# Mutations at the interface of a minibinder and an NYN domain protein

A phenylalanine in the N-terminal helix of the target, an NYN domain-containing protein from Candidatus Uhrbacteria, presents its aromatic ring to a 77-residue minibinder. A leucine lies one helical turn before it and a glutamine one turn after.

Target sequence: MDLREFILKQLGLEVSQYKRIAVFIDFGNVNYWFEEDRRDVAGNQLAKDQKLIVDIDSLASFVNSFADHARFYYGTDQQKTSSLHLIRKARGHFVVVSKQIQWIRHYLDENEVPQAGRLVEQDQRGKFIRLPKCNFDVEICVDAIRRIEKYDTFCLFSGDSDFAHLLRFLKRNGKKCILVSAGHVAHDLSDQADHHIRAQSIKSLVTKLKTPRIAGRGLDIGSASGGQGSF

Starting binder sequence: MSERLRETVKQEDEKGNIYYFEIYSNPETKELSVKVKDEKGNVVKEFKTGKSLKVEELGLTLLKLFNVLKADYKNRR

The two are predicted to dock like this:
């Protein structure tokens, strides 16, 4: 058998049932799949200064091994060089859909203590912190529907239950639906998927270890130029 | 060698080079190993899993091996 067929079989997919596969990656969701995971692929505890991150080149290698079309949705912060480098790297692998993040004010309750290192600001309503907001639900739905004649299988990288209605629509239109997600997924969403792949099952393919950058050495681990991390 | 061939996975790169990933098991230890062969039958890479895995769980490992092979071949051009 060929490698594509073998990979799909490992993922629990029958090749005859999943033809033209279009992948839609909600990277705002995917980027944080492993942030609380303290174990490597072998099950060993991570060192205190290590964390797993999603590696764009690894993710692209995995997705492009079976996808006929792949779209990548990511909110940018044009004031951050790391955000711009990530989007440039993604453009080498995917059809990228991006928009600028919105910074919203989150007002602190009387008893709420913000995370250390957060800039606390104040206006007439009270103390607040700025939180990023960037949602691609509309863009993903529009793109999935606009391209409906160009694929047979819709593959979503997200656990957001807001997509349940889209999956129902696509299934009524004769599409197979694959869900790839981490953590808890509402039954309304998971019930619509013909197949569900857990992020833990692909952890070894899409992650790398990140060690904090040593200040003043310019190692470029997730900073100005590289975003390649462990090099 | 008492290793038993369990599966052969074929992959072609974009230049038409064909690689055969032969998955072997050691019947005593149950450890899996992979020999990567070119079209002439030369072993170009070997890999041991280091863990007891099932053959059907190696697809992602083979993908990593293939990506390494592609990088090595590209650098030789």
């Amino acid at each position: 058998m060929d490698l594509r067929e073998f990979i799909l079989k490992q993922l629990g997919l029958e090749v005859s049932q999943y033809k033209r596969i279009a992948v839609f990656i909600d990277f705002g969701n995917v980027n944080y799949w492993f942030e609380e995971d303290r174990r490597d692929v072998a099950g060993n505890q991570l060192a205190k200064d290590q964390k797993l991150i999603v590696d764009i080149d690894s993710l692209a290698s995995f997705v492009n091994s079976f996808a006929d079309h792949a779209r990548f949705y990511y909110g940018t912060d044009q004031q951050k060089t790391s955000s711009l480098h990530l989007i440039r790297k993604a453009r080498g692998h995917f059809v990228v859909v991006s928009k600028q993040i919105q910074w919203i004010r989150h007002y602190l309750d009387e008893n709420e203590v913000p995370q250390a290192g957060r800039l606390v600001e104040q206006d007439q309503r009270g103390k607040f912190i700025r939180l990023p907001k960037c949602n691609f639900d509309v863009e993903i739905c529009v793109d999935a529907i606009r391209r409906i004649e160009k694929y047979d299988t819709f593959c979503l990288f997200s656990g957001d239950s807001d997509f349940a209605h889209l999956l129902r629509f696509l299934k009524r239109n004769g599409k197979k639906c694959i869900l790839v997600s981490a953590g808890h997924v509402a039954h309304d969403l998971s019930d619509q998927a013909d197949h569900h792949i857990r992020a833990q099952s692909i952890k070894s393919l899409v992650t790398k270890l990140k060690t904090p950058r040593i200040a003043g050495r310019g190692l470029d681990i997730g900073s100005a130029s590289g975003g390649q991390g462990s090099f | 060698m008492s290793e038993r061939l369990r599966e052969t996975v074929k992959q072609e790169d974009e230049k038409g080079n064909i690689y055969y990933f032969e998955i072997y098991s050691n019947p005593e230890t149950k450890e899996l190993s992979v020999k990567v062969k070119d079209e002439k039958g030369n072993v170009v890479k070997e890999f041991k899993t280091g863990k007891s895995l099932k053959v059907e769980e190696l697809g992602l490992t083979l993908l990593k091996l293939f990506n390494v092979l592609k990088a090595d071949y590209k650098n030789r051009r």

Every structure and every effect on binding described here is computed rather than measured.

In the starting model, binder residues V9, I23, L58 and L62 surround this phenylalanine, F6. Target L3 meets the binder's first strand as well as L62 and F66 of its helix. The binder's helix also hydrogen bonds through its backbone to target Q10, and through N67 to target S61.

## L60A and T61V

With L60A and T61V, both in the binder's helix, predicted affinity rises. L60 lay against target Q10, F62 and L205, with a backbone hydrogen bond to Q10, whereas the smaller alanine rests on S204 and L205. T61 had no lasting contact, and valine only grazes target F231.

Binder L63 also trades target S65 for L3, while F66 leaves L3 and E57 loses its backbone bond to Q10. The helix appears to settle differently, although neither mutation can be credited alone. This mutant becomes the running best.

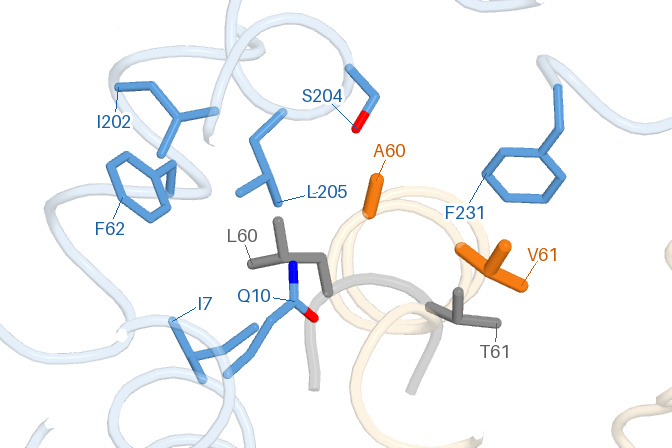
L60A and T61V, with old side chains in gray, new ones in orange and target residues, including Q10, S204, L205 and F231, in blue. Throughout, dashed lines are the polar contacts of just the one model drawn; some don't hold up in repeat predictions, and the text doesn't count them.

## K10L

K10L, in the first strand, ranks far lower than the running best and is discarded. The lysine's backbone formed hydrogen bonds with the backbone of target M1 and L3, but the leucine mutant cannot be placed reliably on the target. Since leucine has the same backbone groups, those bonds alone do not explain the loss.

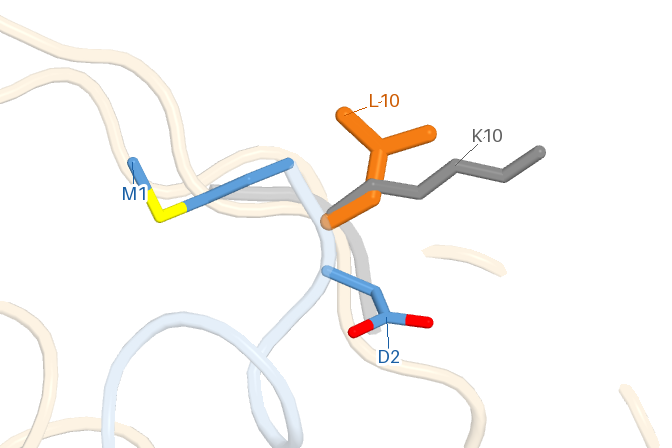
K10L laid onto the earlier pose, beside target M1 and D2.

## E56D and K64L

Predicted affinity falls sharply with the helix mutations E56D and K64L, and neither is kept. E56 brushed target F6 and Q10, and K64 lay against target F231. With the acid shortened and the positive charge removed, the binding mode becomes uncertain, and either change could be responsible.

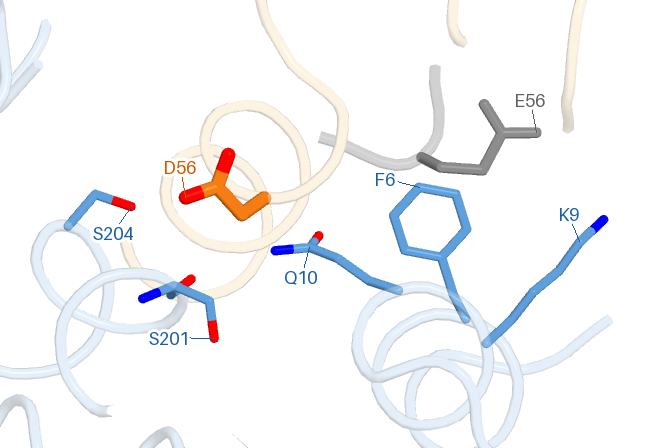
E56D superimposed on the earlier pose, with target F6, K9, Q10, S201 and S204.

## K10G

K10G greatly decreases predicted affinity, so the lysine stays. No dependable model of the complex remains in which to follow the backbone pairing with target M1 and L3. Glycine may loosen the strand, but the similar result with leucine suggests that a long polar or positive side chain matters here.

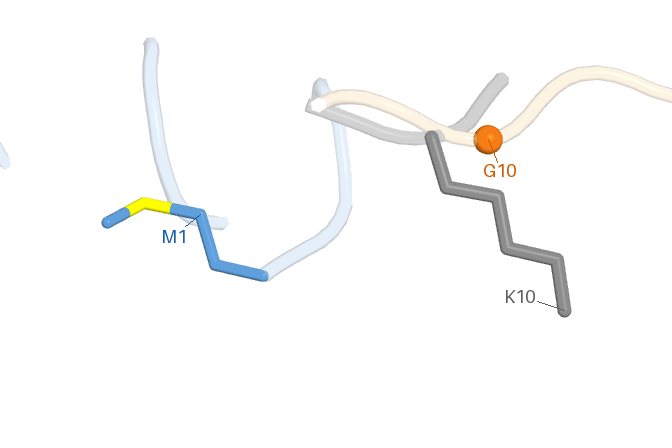
K10G laid onto the earlier pose, next to target M1.

## E56L

The helix mutant E56L ranks lower and is set aside. Where glutamate only skimmed target F6 and Q10, leucine packs against Q10, L11, S201, I202 and L205. Binder V55 also gains contact with target Q10, but G59 loses its backbone hydrogen bond to it. The extra packing may come at the price of a less favorable seat for the helix.

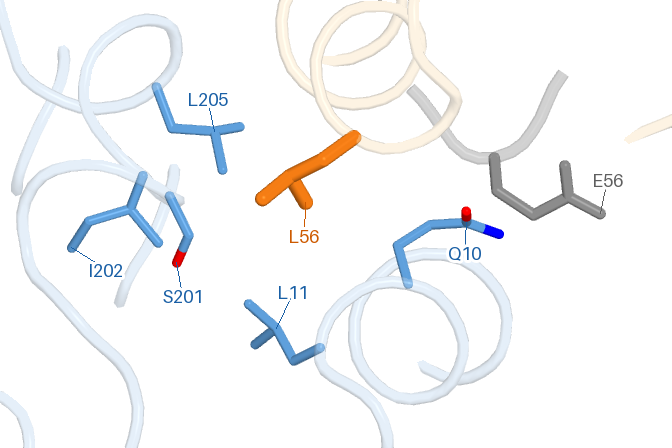
E56L among target Q10, L11, S201, I202 and L205, with the old binder laid onto the new pose.

## V9A and F47M

Combining V9A with F47M makes predicted affinity fall steeply, and the running best stands. V9, in the first strand, covered target D2, L3 and F6, while F47, in the fourth, lay against target G229 and F231. The mutant has no well-defined position on the target. Lost hydrophobic packing is a plausible cause at either site.

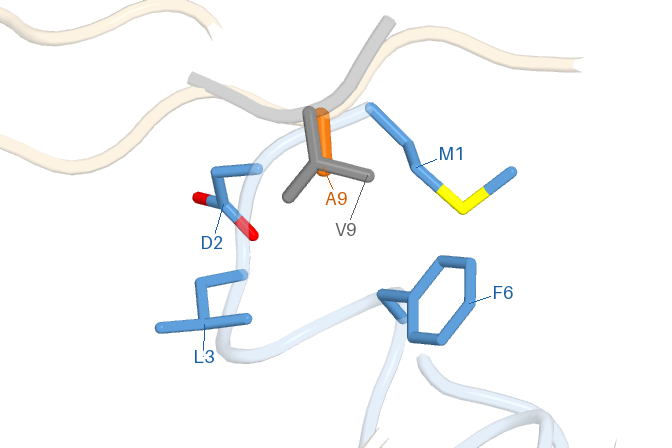
V9A with target M1, D2, L3 and F6.

## V9H and N67T

V9H with N67T ranks far lower and is not carried forward. Histidine puts a larger, polar ring where valine fitted against target D2, L3 and F6. Threonine puts a branched residue, poorly suited to helices, where asparagine bonded to target S61. Either could be disruptive, but the modelled complex is too uncertain to show which.

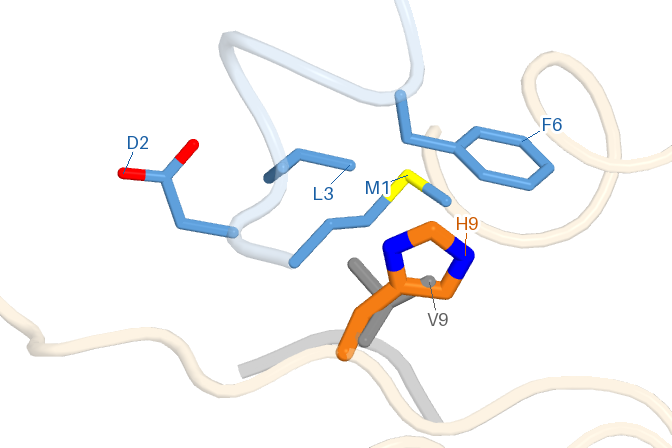
V9H superimposed on the earlier pose, near target M1, D2, L3 and F6.

## K10L and L58F

Predicted affinity decreases greatly when K10L is paired with L58F, and both are dropped. K10 paired with the target's N-terminal backbone and L58, in the helix, touched target F6; their replacements have no trustworthy contacts. Because K10L alone already causes a large loss, this mutant says little about phenylalanine at position 58.

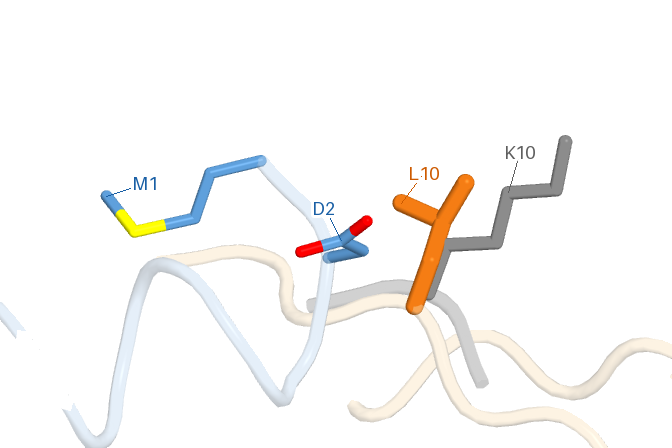
K10L from the double mutant, laid onto the earlier pose beside target M1 and D2.

## K45A, E56D and E57Y

The mutant carrying K45A, E56D and E57Y ranks much lower, leaving the running best unchanged. K45, in the fourth strand, had no persistent partner, and the two helix glutamates touched the target only lightly around Q10. These sparse contacts do not explain why the mutant lacks a reliable pose. E56D recurs from an earlier large loss, but again in company.

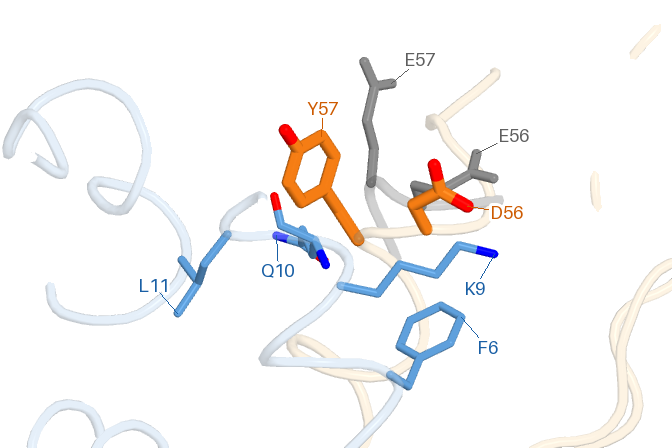
E57Y and E56D on the earlier pose, with target F6, K9, Q10 and L11.

## Q11E, E46D and E57R

With Q11E, E46D and E57R, predicted affinity falls far enough to rank the mutant well below the running best, and none is retained. Q11, in the first strand, lay against target L3, E57 grazed target Q10, and E46, in the fourth strand, had no stable contact. The mutant cannot be positioned with confidence. A charge beside the hydrophobic L3 could be costly, as could the charge reversal at position 57.

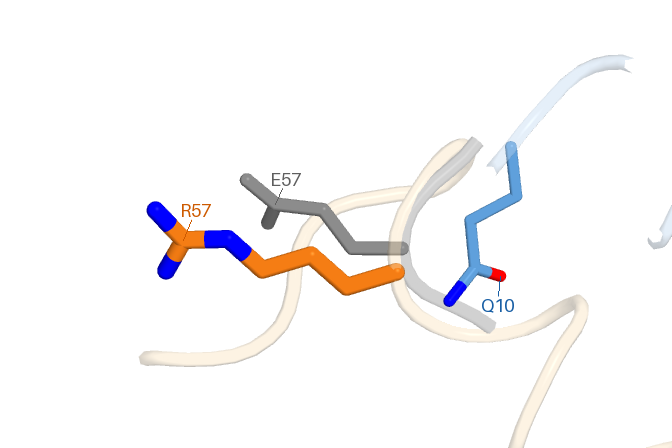
E57R laid onto the earlier pose, near target Q10.

## F47Q and L58H

F47Q and L58H together decrease predicted affinity and are discarded. At position 47, glutamine keeps the contact with target F231 but loses G229. Histidine meets target F6 as leucine did, and binder E56 gains a backbone hydrogen bond to target Q10. Both mutations set a more polar group against an aromatic ring, which probably makes the surviving contacts less favorable.

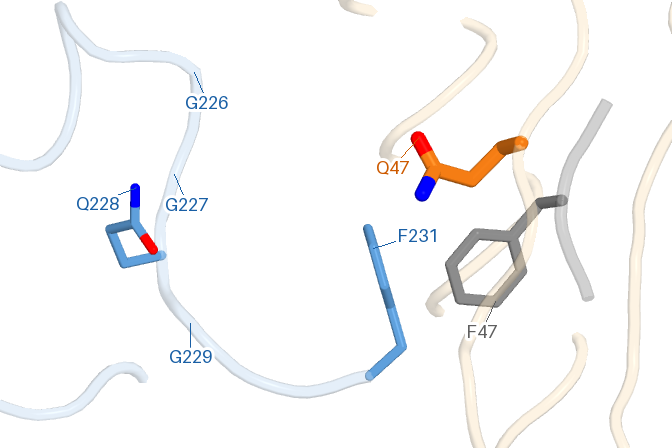
F47Q beside target G226, G227, Q228, G229 and F231.

## V68E

V68E, in the helix, ranks higher and becomes the running best. Neither valine nor glutamate holds a steady contact with the target, although binder Q11 gains a hydrogen bond to the backbone of target L3. The benefit seems indirect, perhaps because glutamate suits a helix better than valine does.

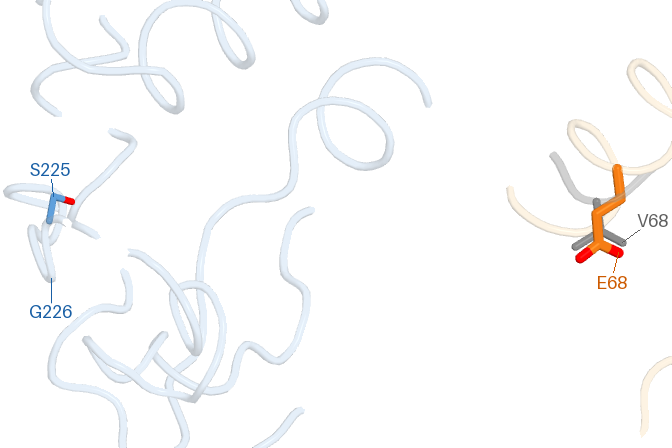
V68E with target S225 and G226.

## K10R and E57D

Predicted affinity increases with K10R and E57D, and both are carried forward. Arginine preserves the positive charge and the backbone pairing with target M1, though not with L3. E57 had only brushed target V41 and S204 in the running best, whereas the shorter aspartate hydrogen bonds to S204. Binder E7 also comes to rest on target F6. These new contacts may account for the gain, but the two mutations cannot be separated.

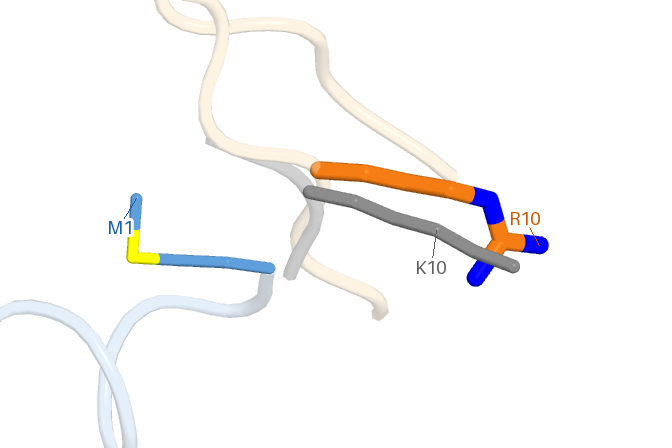
K10R next to target M1.

## Q11H, V44I and F66L

Q11H, V44I and F66L leave predicted affinity about unchanged and are not adopted. Histidine stays against target L3 but lacks the glutamine's hydrogen bond, and leucine at position 66 scarcely reaches L3, which F66 contacts in the running best. Position 44, in the fourth strand, has no regular partner either way. Binder R10 gains backbone pairing with L3, possibly offsetting the losses.

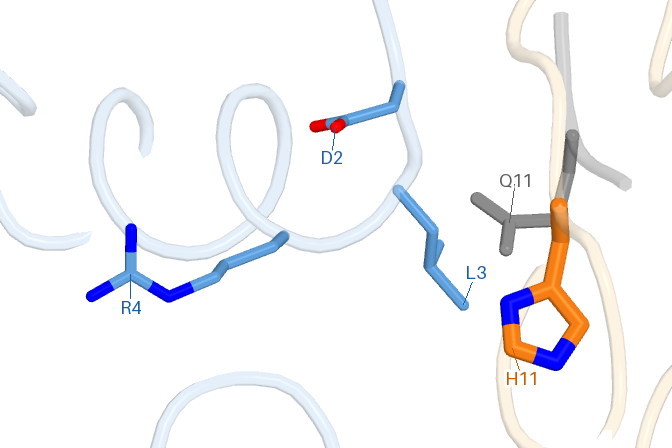
Q11H with target D2, L3 and R4.

## Q11H and S52N

Q11H paired with the loop mutation S52N ranks far lower and is rejected. Histidine again keeps the packing on target L3 without the hydrogen bond, and neither residue at position 52 engages the target steadily. Binder R10 gains backbone pairing with L3 and A60 reaches target F231, but F66 loses L3. The contrast with the previous mutant may point to S52N, although the other mutations differ too and the contacts do not explain so large a loss.

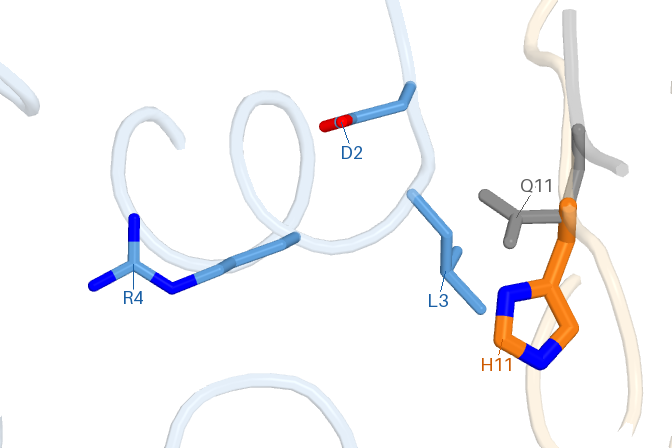
Q11H from the double mutant, with target D2, L3 and R4.

## N67K

Predicted affinity falls with N67K, so the running best keeps its asparagine. That helix residue hydrogen bonds to target S61, whereas lysine makes only glancing contact with S61 and the target's own D57. Loss of the bond is the simplest interpretation.

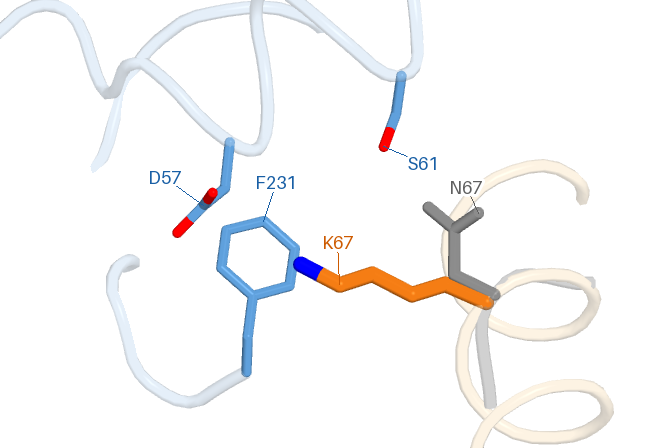
N67K near target D57, S61 and F231.

## V55Y, N67E and Y73Q

Predicted affinity rises with the helix mutations V55Y, N67E and Y73Q, and all are kept. Tyrosine retains the backbone hydrogen bond that V55 made to target Q10 and adds packing against F6. Glutamate preserves the bond to target S61 and also packs against it. Position 73 has no lasting contact before or after, while binder E7 gains a salt bridge with target K9. Fuller coverage of F6 and S61 is a plausible explanation, though no single mutation is isolated.

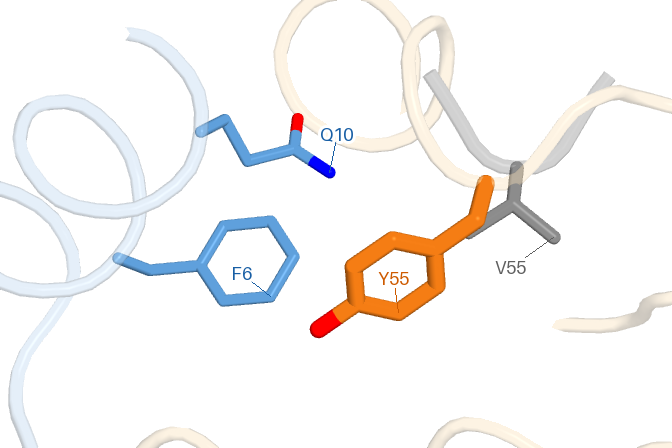
V55Y with target F6 and Q10.

## The final design and the target's preferences

The last mutant is the best overall and ranks far higher than the starting design. It carries K10R, V55Y, E57D, A60 from L60A, T61V, N67E, V68E and Y73Q.

Final binder sequence: MSERLRETVRQEDEKGNIYYFEIYSNPETKELSVKVKDEKGNVVKEFKTGKSLKYEDLGAVLLKLFEELKADQKNRR

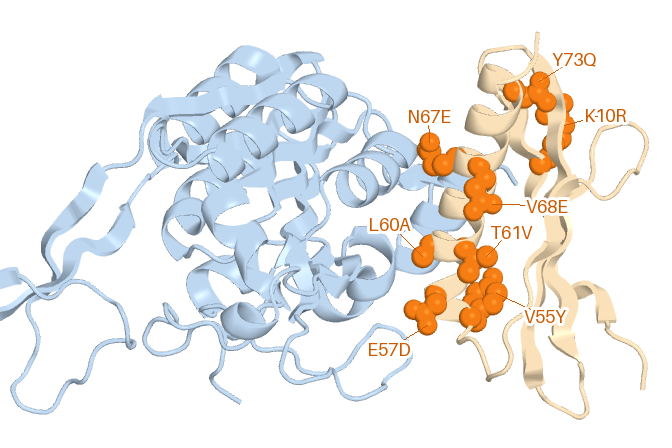
The whole final complex, with the target in pale blue, the binder in pale orange and side chains that differ from the start as orange spheres.

The predictions favor a hydrophobic cover over target L3 and F6, supplied by binder V9, I23, Y55, L58, L62, L63 and F66, with a small residue at position 60 against target S204 and L205. Along the first strand, they favor lysine or arginine at position 10, whose backbone pairs with target M1, and retain a glutamine at position 11 that bonds to L3. Polar contacts complete the interface: binder E7 with target K9, D57 with S204, glutamate or asparagine at position 67 with S61, and the backbone of Y55 and G59 with Q10. Glutamate is preferred to valine at position 68, despite making no steady contact.

The clearest changes to avoid are leucine or glycine at position 10, leucine at 56 and lysine at 67, each of which lowers predicted affinity alone. Replacing V9 or F47, making position 58 polar and shortening E56 also appear unfavorable, but that evidence comes only from combined mutations.